# Editing a minibinder against rat kininogen-1

The target is a cystatin kininogen-type domain of kininogen-1 from Rattus norvegicus.

Target sequence: CNDESLFQAVDTALKKYNAGLKSGNQFVLYQVTEGTKKDGSKTFYSFKYQIKEGNCSVQSGFAWQDCDFKDAEEAATGECTATLEKRRNNKFSIATQICNITPGK

Starting binder sequence: SSYSALRNGFQITAADLEAMSDEEAERLFEEIARAQGITDPEERAERRREFMEQFRSLKEELRRRGLSEEERQSAVSASIYRVD

Predicted structure:
Amino acid sequence: CNDESLFQAVDTALKKYNAGLKSGNQFVLYQVTEGTKKDGSKTFYSFKYQIKEGNCSVQSGFAWQDCDFKDAEEAATGECTATLEKRRNNKFSIATQICNITPGK
Amino acid sequence: SSYSALRNGFQITAADLEAMSDEEAERLFEEIARAQGITDPEERAERRREFMEQFRSLKEELRRRGLSEEERQSAVSASIYRVD
Repeated sequence: CNDESLFQAVDTALKKYNAGLKSGNQFVLYQVTEGTKKDGSKTFYSFKYQIKEGNCSVQSGFAWQDCDFKDAEEAATGECTATLEKRRNNKFSIATQICNITPGK
Repeated sequence: SSYSALRNGFQITAADLEAMSDEEAERLFEEIARAQGITDPEERAERRREFMEQFRSLKEELRRRGLSEEERQSAVSASIYRVD
């Protein structure tokens, strides 16, 4: 699965993850490592992605796309697996997401 | 070990996740699903299946990789959402 919808799903998932953080910096997309699409009565995208701590506060109001990565030695890193339902107009609803964050130096 | 229970999920350490049984994970899922208002039986079953798949996959990955002392304290967050 390599279409525009997968990237939109990943963007939705990461924005939702960041929106749930109470403090600290936003995380920025590093790499999407796996992605699949299942078509049926509903369309689902399931994927794994890697994230790294950025240099923008979660309270900054910036989207993750506007944040640079924090220095590699100091940046926390994460791995997430998510499943989203594709809705009309290229919108997505997150079904489930699990992320594991390893702290930085 | 402590975790943060949120309306739509929870946060625990990787060590806690590795030690958590499937039964414990399903009970946490049910608590969150109730708090989120996921009342449709088909939707709840689908979310449970997806959550448990993700949970088991992460446990297996952590087991295969082996946790360093630092990694044992890493955070794992899980979220379950109602489809609007």

Every structure and outcome here is a computed prediction, and nothing is measured.

## Design 1

Phenylalanine in place of the binder's Ser77, with glycine in place of Ser79, is predicted to be neutral. Both strand positions keep their backbone hydrogen bonds, to target Cys99 and Gln97 respectively. Phe77 adds packing against target Ile101 without evident benefit, and the starting binder remains the parent sequence.

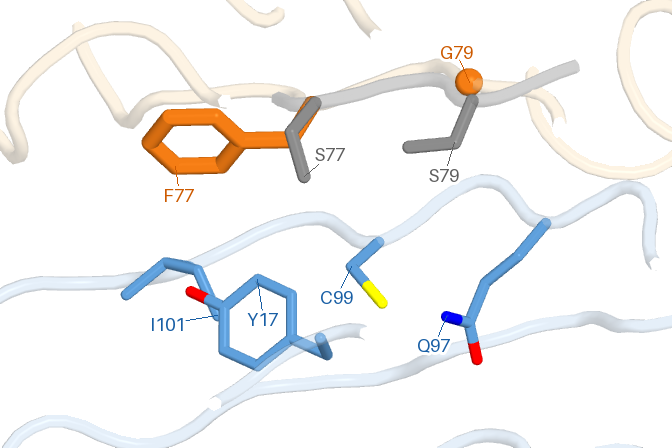
Phenylalanine in place of Ser77 and glycine in place of Ser79, old side chains gray and new orange, with target Tyr17, Gln97, Cys99 and Ile101 blue. Throughout, dashed lines are the polar contacts of just the one model drawn; a bond that most other predictions lack is treated as absent in the text.

## Design 2

Asparagine in place of Arg47 and phenylalanine in place of Tyr81 are together superior by the score, and both are kept. In helix 3, position 47 shifts from target Ala95 to Ile94 and Thr96. Phe81 retains the backbone pairing with target Ala95, while its ring trades Ile94 for Lys16, Ala95 and Gln97. Either edit could be responsible.

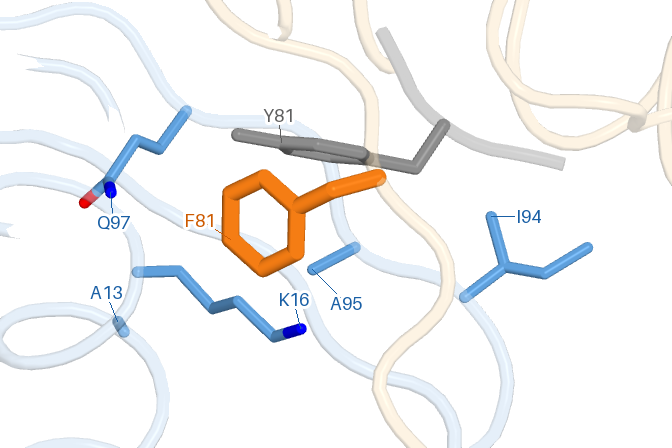
Phenylalanine in place of Tyr81, with target Lys16, Ile94, Ala95 and Gln97.

## Design 3

Isoleucine in place of Ala78 is predicted to be beneficial and joins the parent sequence. This strand position touches target Ile98 before and after; the larger aliphatic group probably covers that hydrophobic side chain more fully.

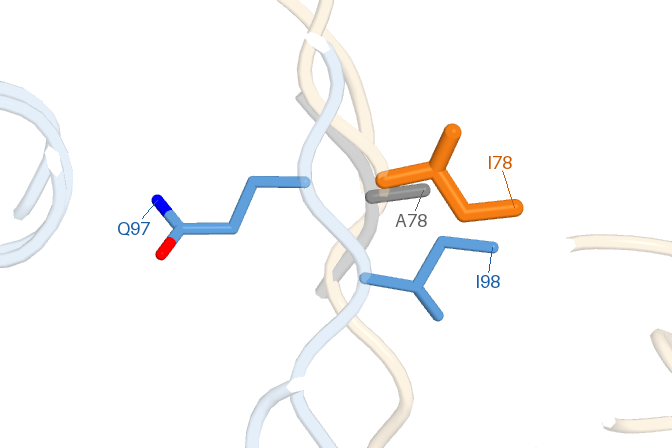
Isoleucine in place of Ala78, with target Gln97 and Ile98.

## Design 4

Restoring arginine in place of Asn47 is inferior by the score, so asparagine stays. Arginine forms a salt bridge with target Glu85, but leaves Ile94 for Ala95 and approaches the positive Arg87. Repulsion and altered packing may outweigh the new ion pair.

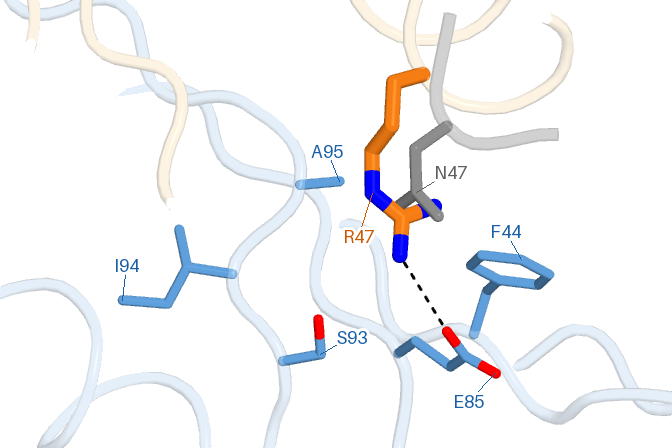
Arginine in place of Asn47, with target Glu85, Ile94 and Ala95.

## Design 5

Phenylalanine in place of Tyr3, with valine in place of Ile38, is predicted to be deleterious. Both lie in loops. Position 3 has no persistent target contact either way, and Val38 still meets target Ile94. The shorter side chain may cover it less well, but the contacts offer no clear explanation.

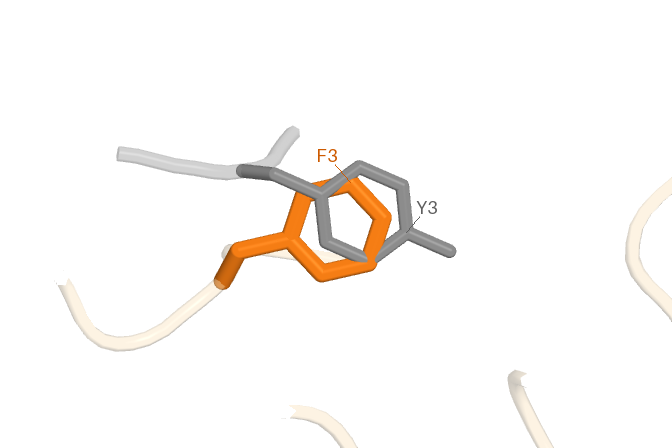
Phenylalanine in place of Tyr3, with the old binder overlaid on the new pose and no target residue near enough to draw.

## Design 6

Arginine in place of Glu53 and asparagine in place of Asp84 leave the score about level, and neither is kept. In helix 3, a salt bridge to target Lys38 becomes a meeting of like charges, while loop position 84 still only grazes target Phe92. That bridge appears dispensable.

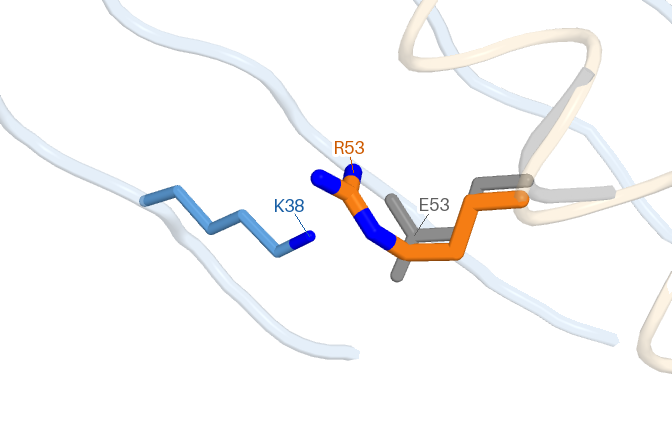
Arginine in place of Glu53, with target Lys38.

## Design 7

Alanine in place of Ser77, with arginine in place of Phe81, is predicted to be strongly deleterious. The complex can no longer be modelled reliably. In the parent sequence these strand residues pair with target Cys99 and Ala95; exchanging the ring that rests on Lys16 and Ala95 for a charge is a plausible cause.

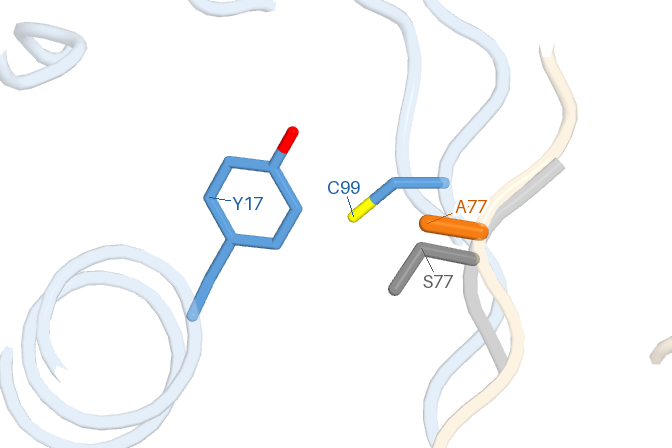
Alanine in place of Ser77, with target Tyr17 and Cys99.

## Design 8

With histidine in place of Ala75 and tyrosine in place of Arg82, the design is far inferior by the score. Previously, Ala75 bonds through its backbone to target Asn100 and Ile101, and Arg82 lies near target Arg87. Removing that like charge might seem helpful, but the binder's placement becomes too uncertain to explain the loss.

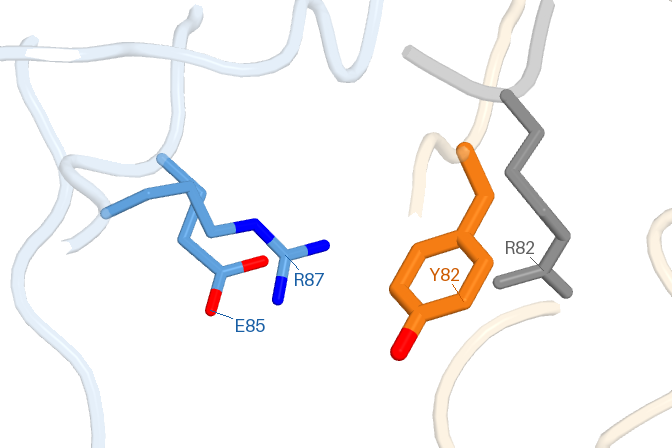
Tyrosine in place of Arg82, with target Glu85 and Arg87 and the old binder overlaid on the new pose.

## Design 9

Arginine in place of both Glu43 and Phe81 is predicted to be strongly deleterious. No dependable model shows what becomes of their packing on target Ile94, Lys16 and Ala95. Arg81 is shared with design 7 and so draws suspicion, although neither design isolates it.

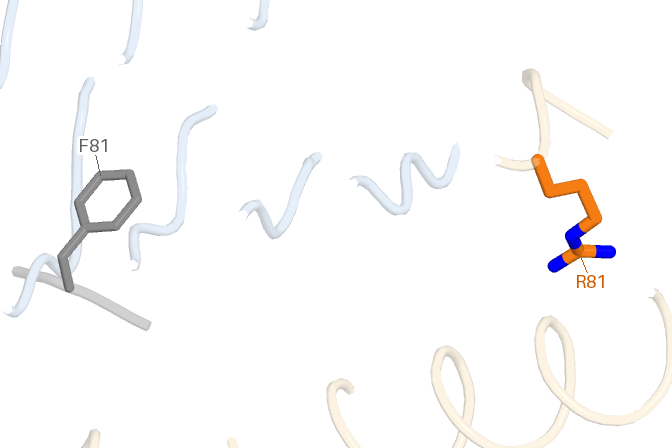
Arginine in place of Phe81, with the old binder overlaid on the new pose and no target residue near enough to draw.

## Design 10

Glutamine in place of Glu53 is predicted to be neutral, leaving the parent sequence unchanged. The salt bridge to target Lys38 becomes a hydrogen bond, again suggesting that charge at this position matters little.

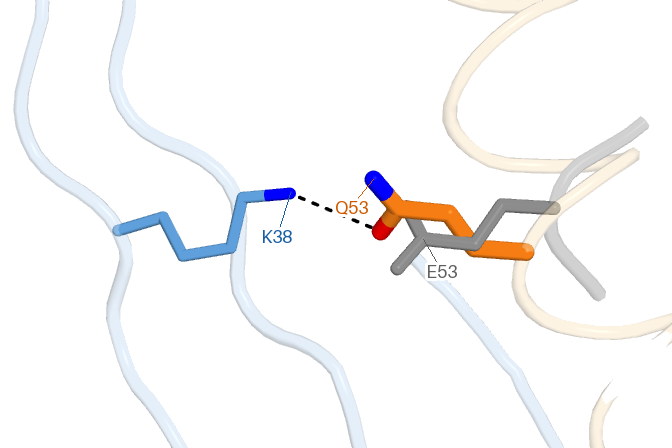
Glutamine in place of Glu53, with target Lys38.

## Design 11

Phenylalanine in place of Tyr3, with arginine in place of Glu43, is slightly superior by the score, and both carry forward. Phe3 has no lasting target contact. In helix 3, Arg43 turns a like-charge approach to target Glu85 into a salt bridge, hydrogen-bonds to Ser93 and stays against Ile94, though nearby target Arg87 may limit any gain. Tolerance of this pair points toward Val38 and Arg81 as the liabilities in designs 5 and 9.

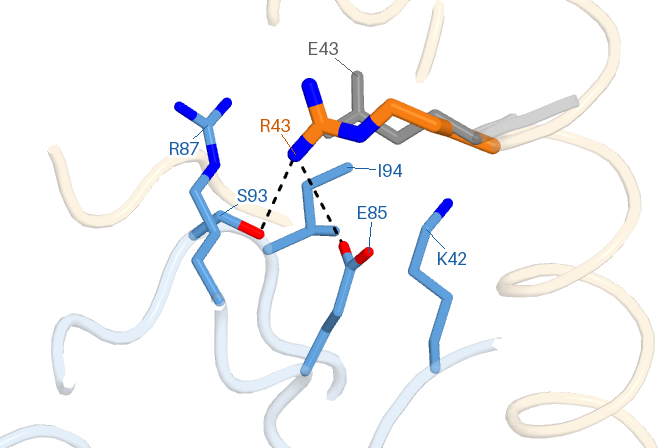
Arginine in place of Glu43, with target Glu85, Arg87, Ser93 and Ile94.

## Design 12

Leucine in place of Ser74 and asparagine in place of Val83 give a design far inferior by the score, with no trustworthy binding geometry. These loop residues flank the strand: Ser74 hydrogen-bonds to target Asn100, and Val83 nestles against target Thr12, Phe92 and Ser93. Reversing the polarity at either end could loosen it.

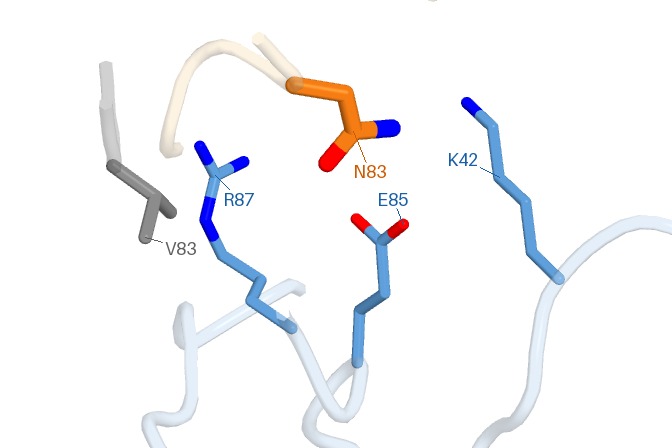
Asparagine in place of Val83, with target Lys42, Glu85 and Arg87 and the old binder overlaid on the new pose.

## Design 13

Phenylalanine in place of Leu62, with valine in place of Ile80, is predicted to be beneficial, and both enter the parent sequence. From helix 3, Phe62 reaches target Asn100, where leucine makes no consistent contact. The smaller Val80 preserves the strand's packing on target Thr96. The ring's added reach is an appealing explanation, but the edits are not separated.

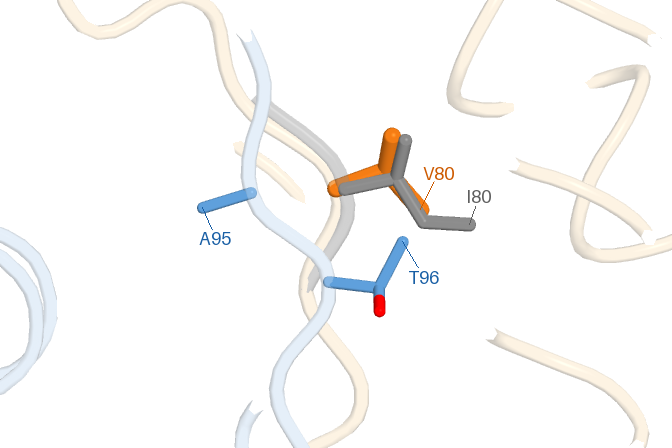
Valine in place of Ile80, with target Ala95 and Thr96.

## Design 14

Tyrosine in place of Phe29, with glutamate in place of Val83, is inferior by the score. Tyr29 in helix 2 makes fuller contact with target Thr96. Glu83 adds a backbone bond to target Phe92, but exchanges packing on Thr12 and Ser93 for Lys91. As in design 12, a polar residue may suit this site less than valine.

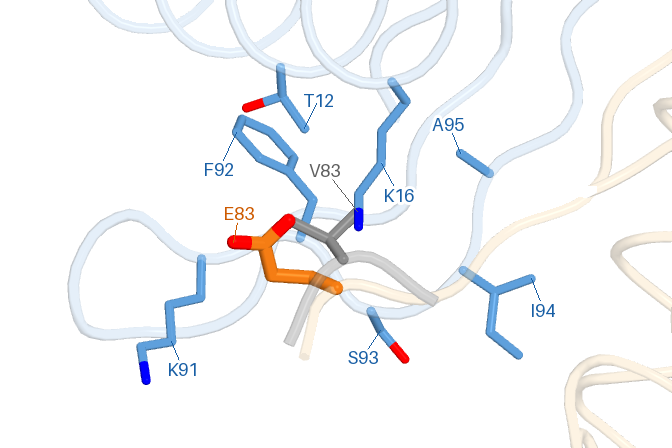
Glutamate in place of Val83, with target Thr12, Lys91, Phe92 and Ser93.

## Design 15

Tyrosine in place of Asn47 is predicted to be neutral and is not adopted. It preserves the hydrogen bond to target Glu85 and the packing on Ile94, while also reaching Phe44 and Ser93. An uncharged residue against Ile94 may be sufficient here.

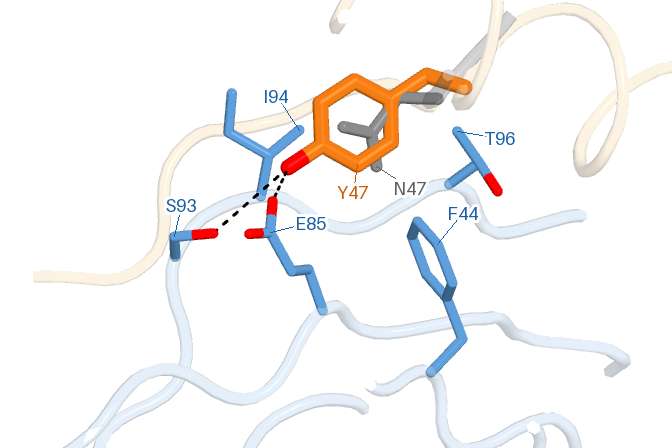
Tyrosine in place of Asn47, with target Phe44, Glu85, Ser93 and Ile94.

## Design 16

By the score, phenylalanine in place of Ala75 is inferior. The backbone bonds to target Asn100 and Ile101 persist, and the ring finds no target partner. Bulk may be awkward at this end of the strand, consistent with design 8, though the contacts do not show why.

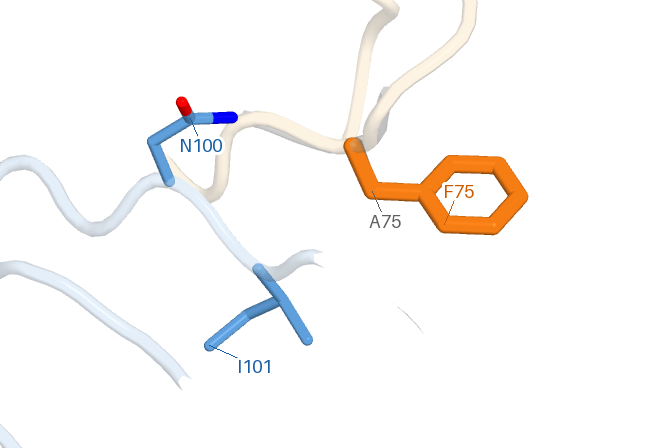
Phenylalanine in place of Ala75, with target Asn100 and Ile101.

## Design 17

Methionine in place of Ser77 is predicted to be neutral, so serine stays. It retains the backbone pairing with target Cys99 and lays its side chain on Tyr17 and Cys99. As in design 1, extra hydrophobic contact here brings no apparent reward.

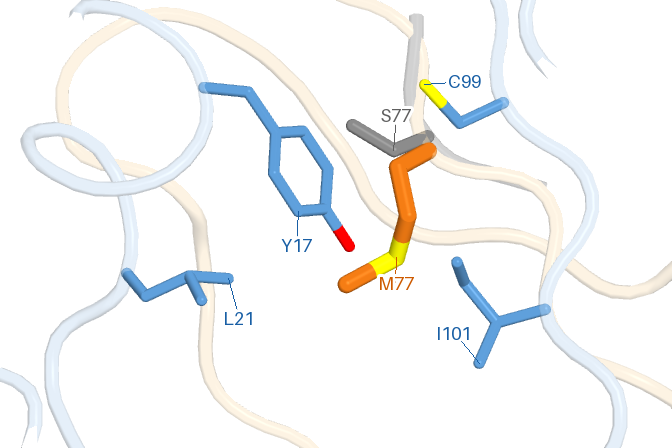
Methionine in place of Ser77, with target Tyr17, Leu21, Cys99 and Ile101.

## Design 18

Methionine in place of Ile38, with tryptophan in place of Arg43, is predicted to be strongly deleterious. Both still touch target Ile94, but Trp43 offers Glu85 a hydrogen bond instead of a salt bridge and loses the bond to Ser93. Binder Glu46 and Asn47 also lose polar links to target Lys42 and Glu85. Either edit could be disturbing this network.

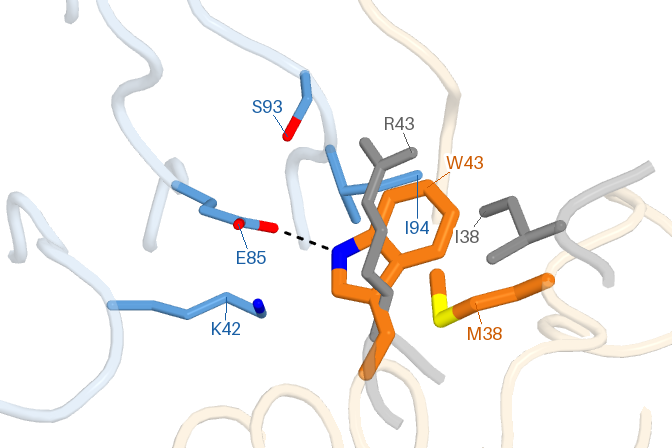
Tryptophan in place of Arg43 and methionine in place of Ile38, with target Lys42, Glu85, Ser93 and Ile94.

## Design 19

Phenylalanine in place of Ile38 and arginine in place of Glu50 are together inferior by the score. Phe38 remains against target Ile94. In helix 3, Arg50 keeps target Phe44 but loses Thr83, and puts a positive charge beside Lys38 where glutamate forms a salt bridge. Repulsion, the bulkier ring or both may contribute.

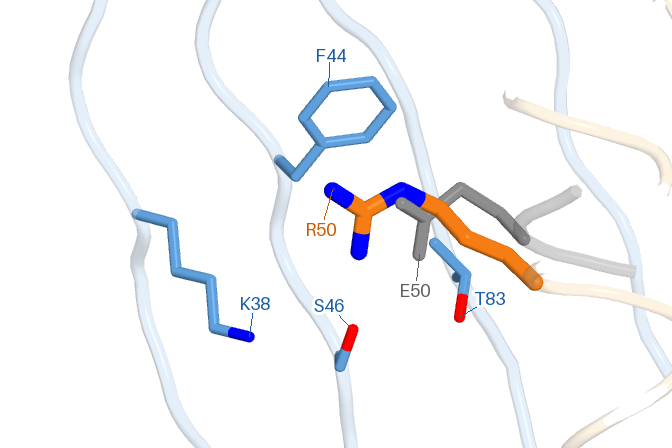
Arginine in place of Glu50, with target Lys38, Phe44 and Thr83.

## What the target wants

The best sequence is design 13, far superior to the start by the score and with a confidently predicted interface. It carries Phe3, Arg43, Asn47, Phe62, Ile78, Val80 and Phe81.

Final binder sequence: SSFSALRNGFQITAADLEAMSDEEAERLFEEIARAQGITDPERRAENRREFMEQFRSLKEEFRRRGLSEEERQSAVSISVFRVD

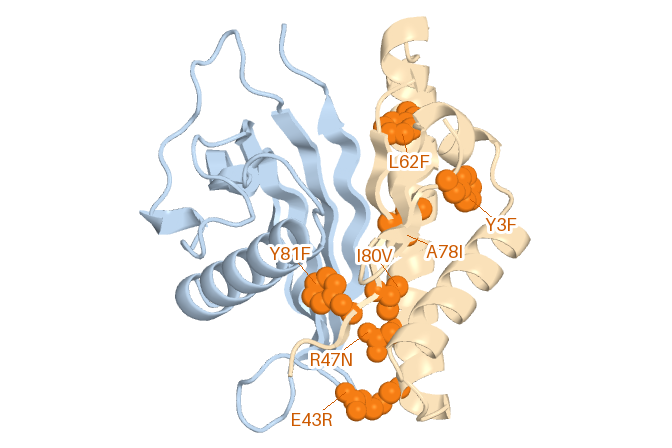
The final complex, target pale blue and binder pale orange, with side chains that differ from the start as orange spheres.

The predictions favor a binder strand that pairs with the target's backbone from Ser93 to Ile101, through binder positions 75, 77, 79, 81 and 83. Nonpolar side chains suit much of this stretch: Ile78 on target Ile98, Val80 on Thr96, Phe81 on Lys16 and Ala95, and Val83 by Thr12 and Phe92. Of these, only Ile78 is supported by an isolated edit. Position 75 appears best kept small, while enlarging 77 adds little.

Helix 3 supplies the other main surface. The models favor uncharged Asn47 and loop residue Ile38 against target Ile94, Arg43 paired with target Glu85, Glu50 with target Lys38, and Phe62 on target Asn100, though most of this evidence comes from paired edits. Binder Gln54 and Arg65 make polar contacts but go untested, and position 53 is permissive.

The predictions argue against arginine at 47 and phenylalanine at 75. Less directly, they discourage arginine at 50 or 81, polar residues at 83, leucine at 74, tryptophan at 43 and replacing Ile38.